# Mutating a nanobody against a Nocardioides pyridoxamine 5'-phosphate oxidase family protein

A strand tryptophan, flanked by a histidine and an arginine, marks the site on this pyridoxamine 5'-phosphate oxidase family protein from Nocardioides. Nearby, a helical stretch displays both acidic and hydrophobic side chains. The binder is a 121-residue nanobody (VHH). All structures and binding effects described here come from calculation rather than experiment.

Target sequence: MDPEQDVDTHPDRSPRRLTDLAPDDCWALLEGAVVGRVAWCGPDGPHVVPVNLAVSQRQVWFRTAAYSPLLGHCRAGAPVAIEADHLDVAHRSGWSVVVTGTAEAVDGAEVPEAARLLDTWAPGSRSGHVRVLAHLVTGRRLTQPTPRLPTTEENP

Starting nanobody: QVQLQESGGGLVQAGGSLRLSCAASGRILSKFSFGWYRQAPGKERELVATISRNGYTRYADSVRGRFTIARDNAKNTVYLQMNSLNPEDTAVYYCNARRIPYRSGDVEDYWGQGTQVTVSS

The predicted pose of the binder on its target:
């Protein structure tokens, strides 16, 4: 096998660098995210659904249908997890962030502008607003190793 | 490329106040978080305060209630208002701008050259 020619024509399979994300970096990524998943435990086991999300004051907001089982769960002030990610399959890289916290349905004037303006992609009315009060935020980032280039002795 | 320039440091008596400024130039910085760090001689650089792109602030316990971080995106400037200063606040204060890429790429992490704050008894 000719490594130089095969590297040019094959996916890069080199080991990726895995980095734990500090909480501030996790929030920075969440502040730019558009889509995530909400996970909760229902009477028949765990559930996960995708949601459009927004961040305000270290709270994660999403909208859901007014009569959905998810909104009923959130009105009870129950534990949930929020996951968001961006994964690049071709480069085998990306990041994921999980917020574990307590969900709460919110009505009326307490809903921040970012949550009121959420663009829900799914059809149908999404009039229920939920905020997640974070108890723990964790995340990891998987990157390609930076190619080593000749050093020029320049300041960064 | 981002360049950061701190100002507003100096000598102040204990109990006094100073306001540090960090002017940022180069590009649109609305997607960056900012921070103030300080380093006393012989010690490691430590966090003082951060402010996220959306305005969420965090403070080291030793400065909470006395220091306030703020950002003015229109002026590309970040401030640290320091009240009730004591000699333990004496250090070089550094401004930091940080952006973690949503897609592939390197973390952007820029530092200023620092401004000396000296608090006398």
């Amino acid at each position: 096998m000719d490594p130089e020619q095969d590297v040019d024509t094959h996916p890069d399979r080199s080991p990726r660098r895995l980095t734990d994300l500090a909480p501030d970096d996790c929030w920075a990524l969440l502040e730019g995210a558009v889509v995530g998943r909400v996970a909760w435990c229902g009477p028949d086991g765990p559930h996960v659904v995708p949601v459009n999300l927004a961040v305000s004051q270290r709270q994660v907001w999403f909208r859901t249908a007014a009569y959905s089982p998810l909104l009923g769960h959130c009105r009870a002030g129950a534990p949930v997890a929020i996951e968001a990610d961006h994964l690049d399959v071709a480069h085998r890289s990306g990041w994921s962030v999980v917020v574990t916290g307590t969900a709460e349905a919110v009505d009326g004037a307490e809903v921040p502008e970012a949550a009121r303006l959420l663009d829900t992609w799914a059809p149908g009315s999404r009039s229920g607003h939920v905020r997640v009060l974070a108890h723990l935020v964790t995340g990891r980032r998987l990157t390609q190793p930076t190619p080593r280039l000749p050093t020029t002795e320049e300041n960064p | 490329q981002v360049q950061l320039q701190e100002s507003g440091g100096g000598l102040v008596q204990a109990g006094g106040s100073l306001r540090l400024s960090c002017a940022a130039s180069g590009r649109i910085l609305s997607k960056f978080s900012f921070g103030w760090y300080r380093q006393a001689p012989g010690k490691e650089r430590e966090l003082v305060a951060t402010i996220s792109r959306n305005g969420y602030t965090r403070y080291a316990d030793s400065v909470r209630g006395r220091f306030t971080i703020a950002r003015d995106n229109a002026k590309n400037t970040v401030y640290l208002q320091m009240n009730s200063l004591n000699p333990e606040d004496t250090a070089v204060y550094y401004c930091n701008a940080r952006r973690i890429p949503y897609r592939s790429g390197d973390v952007e992490d820029y530092w200023g050259q620092g401004t000396q704050v000296t608090v006398s008894s």

Numbering is sequential along each chain, not an antibody scheme. At the start, the binder's CDR2 (including positions 52–58) meets target Asp24, Glu31, Gln57 and Arg58. Its CDR3 (including 98–107) forms a salt bridge with target Asp25 and reaches Leu29, His86, Trp95 and Arg141. Each round mutates the template, the best design so far.

## Round 1: N54Q, Y56E, I100L, R103G

N54Q, Y56E, I100L and R103G bring a large predicted loss, and the template stays. The variant cannot be placed reliably. In the template, binder Asn54 lies against target Glu31, Tyr56 against target Gln57 and Arg58, Ile100 against target Asp25, Leu29 and Arg141, and Arg103 against target His86. Removing the ring at 56 and the side chain at 103 plausibly costs packing, but no mutation is isolated.

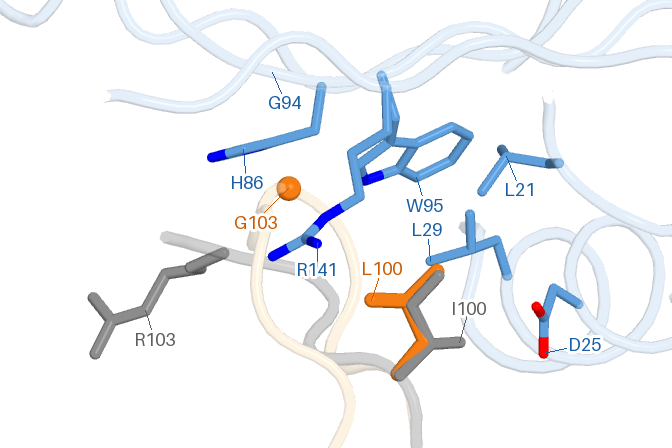
I100L and R103G, superposed on the template pose near target Leu29, His86 and Trp95, with old side chains gray, new ones orange and target residues blue. Here and below, any dashes link polar atoms that lie close in one sampled model; some don't hold up in repeat predictions, and the text doesn't count them.

## Round 2: R53L, N54I, Y56F, G105H

With R53L, N54I, Y56F and G105H, predicted affinity falls sharply, and the set is dropped. No dependable pose emerges. The mutations strip polar groups from CDR2, including both residues resting on target Glu31, which may leave that carboxylate short of partners. Histidine also adds bulk where binder Gly105 makes a backbone hydrogen bond with target Arg141.

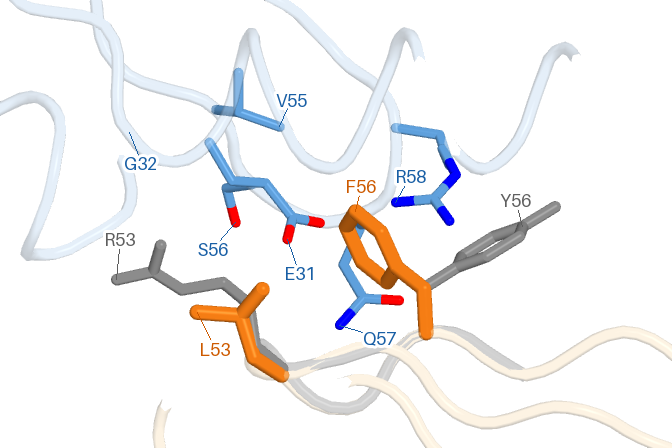
Y56F and R53L, superposed on the template pose near target Glu31, Gln57 and Arg58.

## Round 3: R58K, R103Y, D106E

R58K, R103Y and D106E improve predicted binding, and all three enter the template. Binder Lys58 keeps the salt bridge to target Asp24, and Tyr103 takes over the packing against target His86, a natural partner for an aromatic ring. The longer Glu106 hydrogen-bonds to target Thr146, whereas aspartate had no lasting partner. Binder Arg53 and Asn54 gain backbone hydrogen bonds with target Glu31, and Asn54 also bonds to the backbone of target Val55, while binder Tyr102 leaves target Gly32 and Ala33. The credit cannot be divided.

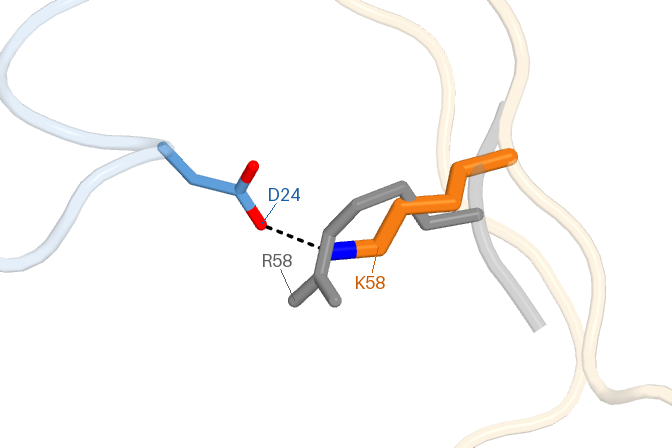
R58K beside target Asp24.

## Round 4: R53M, P101S, S104T, V107A

R53M, P101S, S104T and V107A yield a predicted gain and are carried forward. Binder Met53 still lies against target Glu31, but without the backbone hydrogen bond. Ser101 gives up proline's packing on target Arg141 and only grazes Leu29 and Trp95. Thr104 remains peripheral, Ala107 loses a faint contact with Arg141, and Gly105 loses its hydrogen bond there. These contacts do not explain the gain.

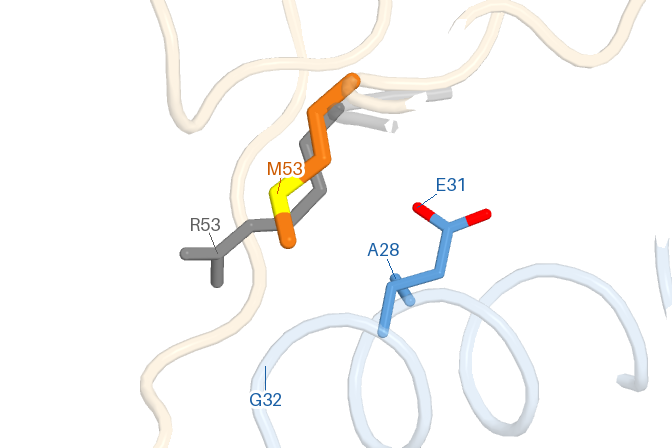
R53M near target Ala28, Glu31 and Gly32.

## Round 5: Y56F, I100K, Y103Q, T104V

The calculation strongly disfavors Y56F, I100K, Y103Q and T104V, so the template is kept. The complex has no trustworthy model. Lysine puts a charge where binder Ile100 meets target Asp25 and Leu29, which could suit the aspartate but hardly the leucine. Glutamine removes the ring against target His86, and positions 56 and 104 lose their hydroxyls. Any of these could contribute.

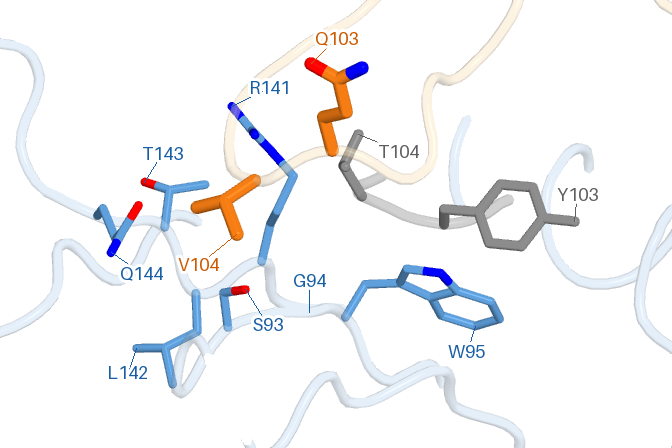
T104V and Y103Q, superposed on the template pose near target Gly94, Trp95 and Arg141.

## Round 6: Y102P, Y103R, T104S, G105A

Predicted binding is essentially unchanged by Y102P, Y103R, T104S and G105A, which are not adopted. Binder Pro102 gives up tyrosine's packing on target Ala33, His86 and Trp95 but retains the backbone hydrogen bond to Trp95, suggesting that the main chain matters more than the ring. Arg103 stays against target His86, and Ser104 gains a backbone hydrogen bond with target Arg141. The methyl of Ala105 fits against target Leu21, Leu29, Trp95 and Arg141, which glycine only brushes.

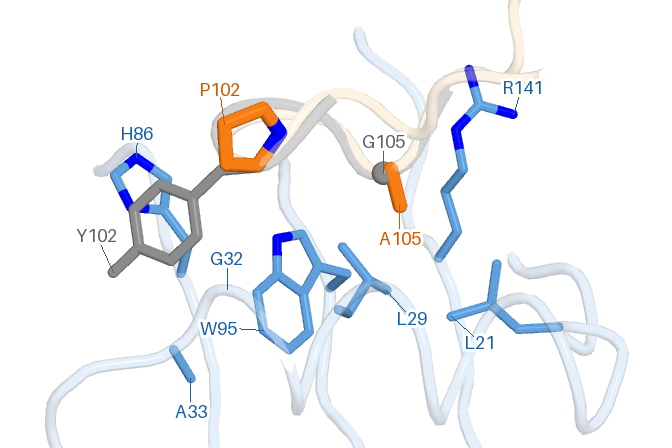
Y102P and G105A among target Leu21, Leu29, His86, Trp95 and Arg141.

## Round 7: S52Y, R98Y, Y102M, Y103T

Predicted affinity decreases greatly with S52Y, R98Y, Y102M and Y103T, and none is retained. The binder's placement becomes uncertain. Tyrosine cannot reproduce the salt bridge from binder Arg98 to target Asp25, and it is far bulkier than the Ser52 that hydrogen-bonds to target Glu31. Both rings beside target His86 also go, so several causes are possible.

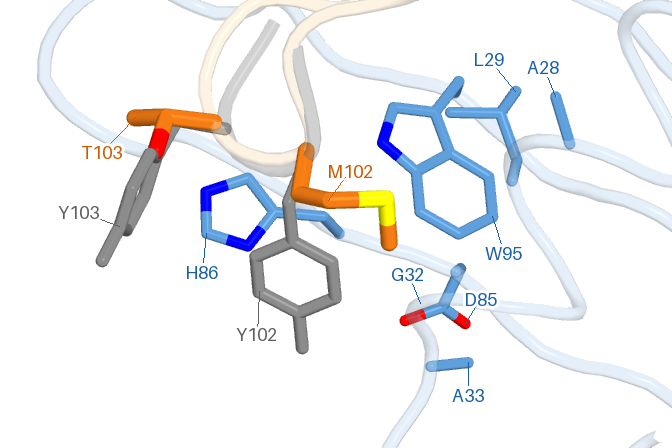
Y102M and Y103T near target Ala33, His86 and Trp95.

## Round 8: Y102R, T104S

Y102R and T104S leave predicted affinity about level, and the template stands. Like proline, binder Arg102 sheds the ring's packing while keeping the backbone hydrogen bond to target Trp95. Ser104 again bonds through backbone with target Arg141, and Tyr103 gains a backbone hydrogen bond with target His86. The new bonds may offset the lost packing.

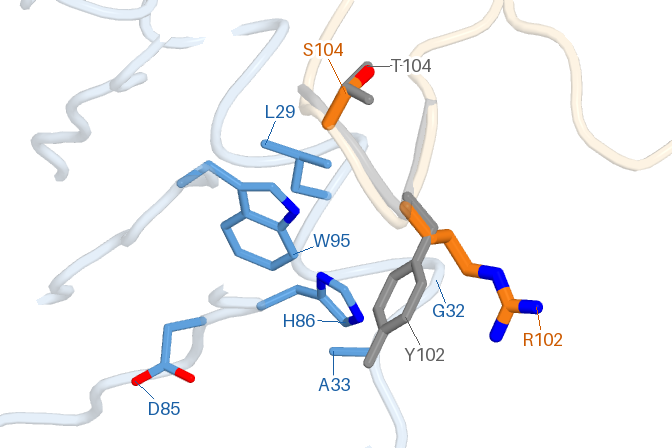
Y102R and T104S, with target Leu29, His86 and Trp95.

## Round 9: I100V, Y102H, G105R, E106F

A large predicted loss follows I100V, Y102H, G105R and E106F, which are discarded. No reliable pose is available. Arginine at binder position 105 could crowd target Leu21, Leu29 and Trp95 and repel Arg141, while Phe106 removes an acid that rests against that same arginine. The effects of shortening Ile100 and replacing Tyr102 cannot be separated from these.

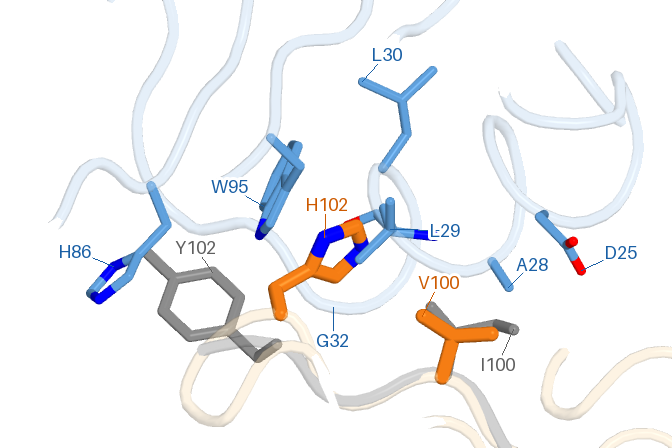
Y102H and I100V, superposed on the template pose near target Asp25, Leu29 and Trp95.

## Round 10: S52T, N54D, T104I

S52T, N54D and T104I greatly reduce predicted binding, leaving the template in place. Binder Thr52 loses serine's hydrogen bond to target Glu31, and Asp54 brings a negative charge close to that glutamate. Asp54 does hydrogen-bond with target Gln57, and Ile104 makes a backbone bond with target Arg141. Repulsion and the lost bond at Glu31 probably outweigh these additions.

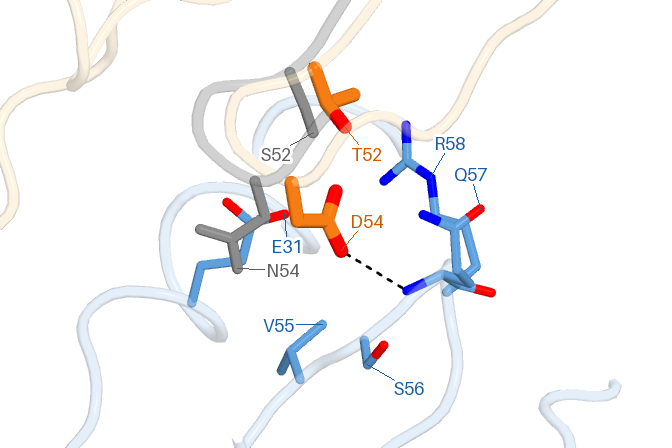
N54D and S52T near target Glu31, Gln57 and Arg58.

## Round 11: M53R, N54T, I100V, S101N

M53R, N54T, I100V and S101N produce no clear predicted change and are set aside. Binder Arg53 forms a salt bridge with target Glu31 and Thr54 hydrogen-bonds to it, but Ser52 loses its own bond, so the carboxylate may simply be exchanging partners. Val100 adds target Ala28 to the contacts with Asp25 and Leu29. Asn101 merely skims target Leu29.

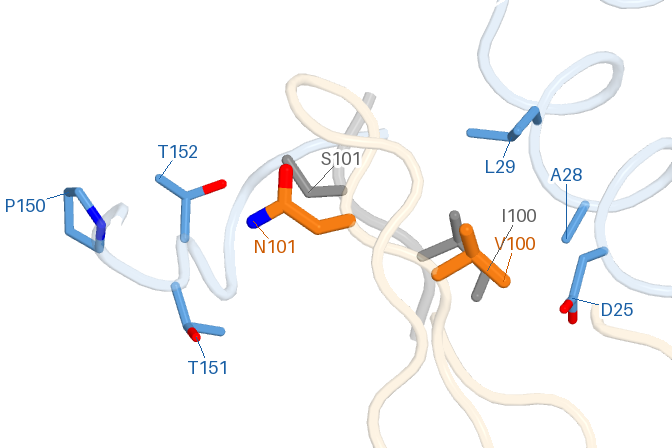
I100V and S101N near target Asp25, Ala28 and Leu29.

## Round 12: N54T, S101D, Y102P

The calculation is about neutral toward N54T, S101D and Y102P, so the template is unaltered. Binder Thr54 adds a hydrogen bond to its packing on target Glu31, and Pro102 again keeps only the backbone bond to target Trp95. Asp101 has little contact beyond a light touch on target Leu29, which may be why its charge is tolerated.

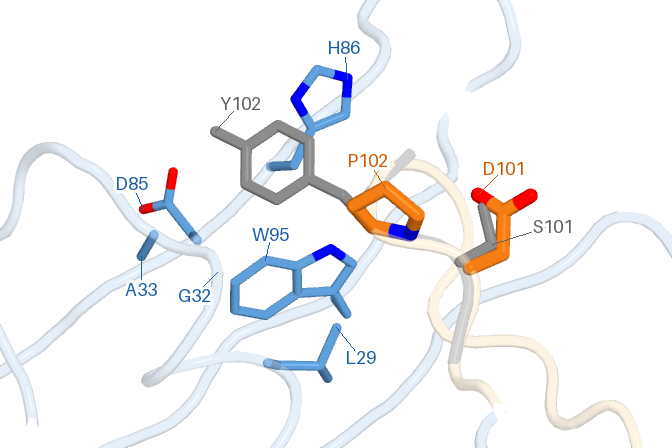
Y102P and S101D near target Leu29, His86 and Trp95.

## Round 13: M53R, N54S

Predicted affinity holds steady with M53R and N54S, and neither is kept. Binder Arg53 lies against target Glu31 as methionine does, this time without a salt bridge. Ser54 trades packing for a hydrogen bond to Glu31, while Ser52 loses its bond. One small donor appears able to stand in for another.

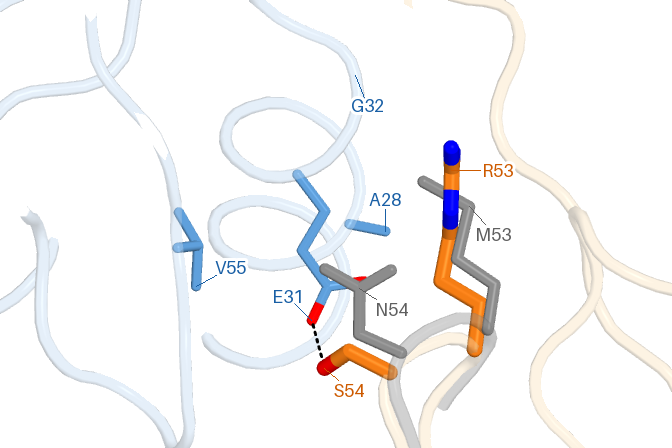
M53R and N54S near target Glu31 and Val55.

## Round 14: M53I, S101N, Y102V, G105K

M53I, S101N, Y102V and G105K are strongly disfavored by the calculation and go no further. The pose is unresolved. Branched side chains replace binder Met53 at target Glu31 and Tyr102 at target Trp95, while Asn101 has been tolerated before. Lys105 is a likely culprit: like histidine and arginine, it is bulky for a position close to target Leu29, Trp95 and Arg141, although none of the three is tested alone.

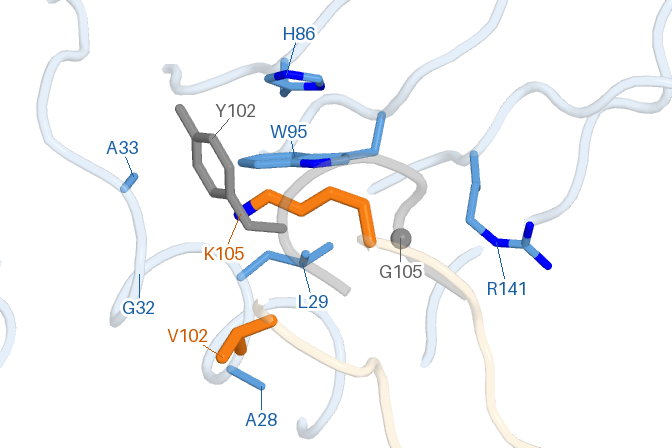
Y102V and G105K near target Leu29, Trp95 and Arg141.

## Round 15: I100V, Y102P

With I100V and Y102P, predicted affinity rises, and the pair joins the template. Binder Val100 packs against target Ala28 as well as Asp25 and Leu29. Pro102 loses the aromatic packing but preserves the backbone hydrogen bond to target Trp95, and Met53 regains a backbone bond with target Glu31. A compact valine and a rigid proline may seat CDR3 better together. Each appeared earlier in neutral sets, so neither earns sole credit.

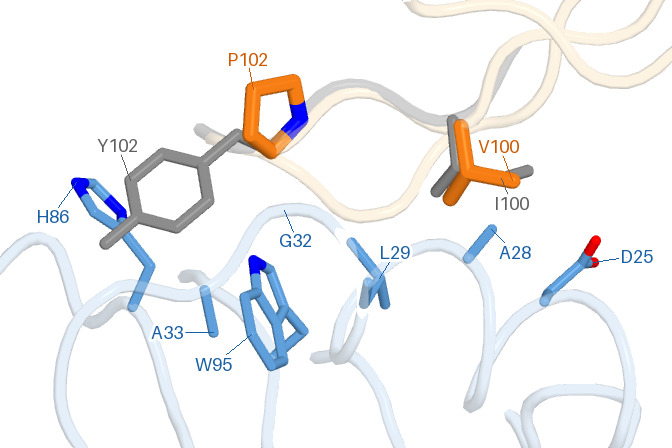
Y102P and I100V beside target Asp25, Ala28, Leu29 and Trp95.

## Round 16: K58R, V100I

K58R and V100I decrease predicted affinity, so the template keeps lysine and valine. Binder Arg58 still forms the salt bridge with target Asp24, and Ile100 touches the same target residues as valine, including Ala28. The contacts therefore do not account for the loss, though the smaller side chains may fit more comfortably.

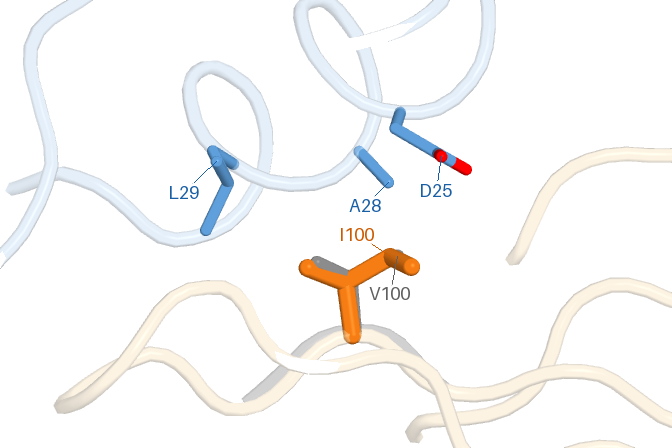
V100I against target Asp25, Ala28 and Leu29.

## Round 17: S52N, S101V

Predicted binding is greatly reduced by S52N and S101V, and both are rejected. No convincing pose is found. Asparagine may be too large to occupy the place from which binder Ser52 hydrogen-bonds to target Glu31. Position 101 has only marginal target contact, so suspicion falls on 52, but valine could also distort CDR3.

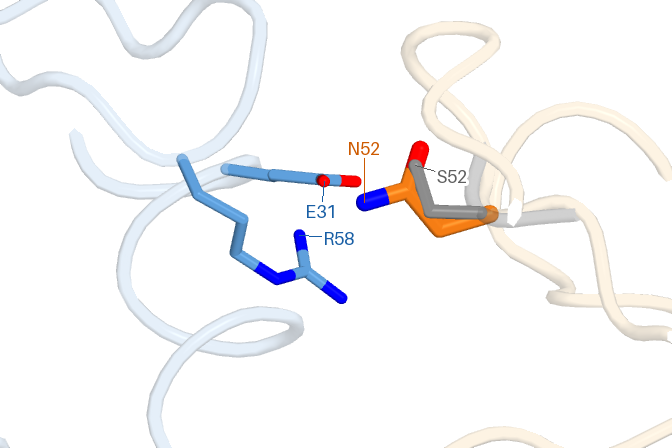
S52N, superposed on the template pose near target Glu31 and Arg58.

## The final design

The best design is the round 15 variant, carrying R53M, R58K, I100V, P101S, Y102P, R103Y, S104T, D106E and V107A. It shows a large predicted gain over the start, and its interface is modelled with confidence.

Final nanobody: QVQLQESGGGLVQAGGSLRLSCAASGRILSKFSFGWYRQAPGKERELVATISMNGYTKYADSVRGRFTIARDNAKNTVYLQMNSLNPEDTAVYYCNARRVSPYTGEAEDYWGQGTQVTVSS

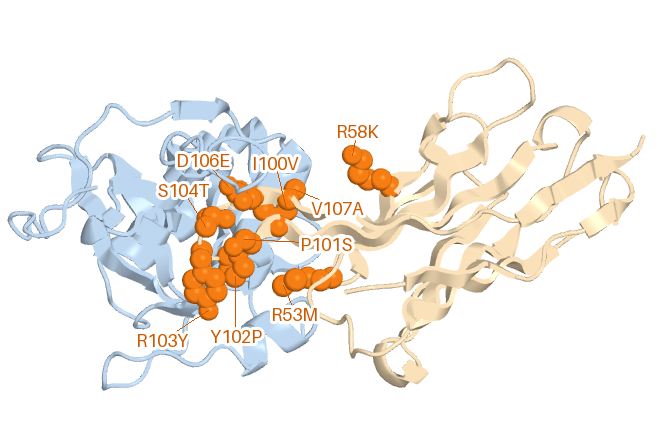
The final complex, with the target pale blue, the binder pale orange and side chains that differ from the start as orange spheres.

## What this target wants from a binder

The predictions favor positive partners for the target's helical aspartates: binder Lys58 for Asp24 and Arg98 for Asp25. Target Glu31 is served by a small hydroxyl at binder position 52, a long flexible methionine or arginine at 53, and a small neutral polar residue at 54 (asparagine, threonine or serine). Binder Tyr56 covers target Gln57 and Arg58.

In CDR3, the predictions favor a compact hydrophobe at 100, against target Ala28 and Leu29, and a backbone at 102 that hydrogen-bonds to target Trp95. Valine with proline is the best pairing seen. Binder Tyr103 packs against target His86, where arginine also serves, and Glu106 lies against target Arg141. Positions 101 and 104 contribute little side-chain contact.

The predictions argue against an acid at binder position 54, anything larger than alanine at 105, and replacing Ser52, Tyr56 or Arg98. Every such variant tried shows a large predicted loss, although always alongside other mutations.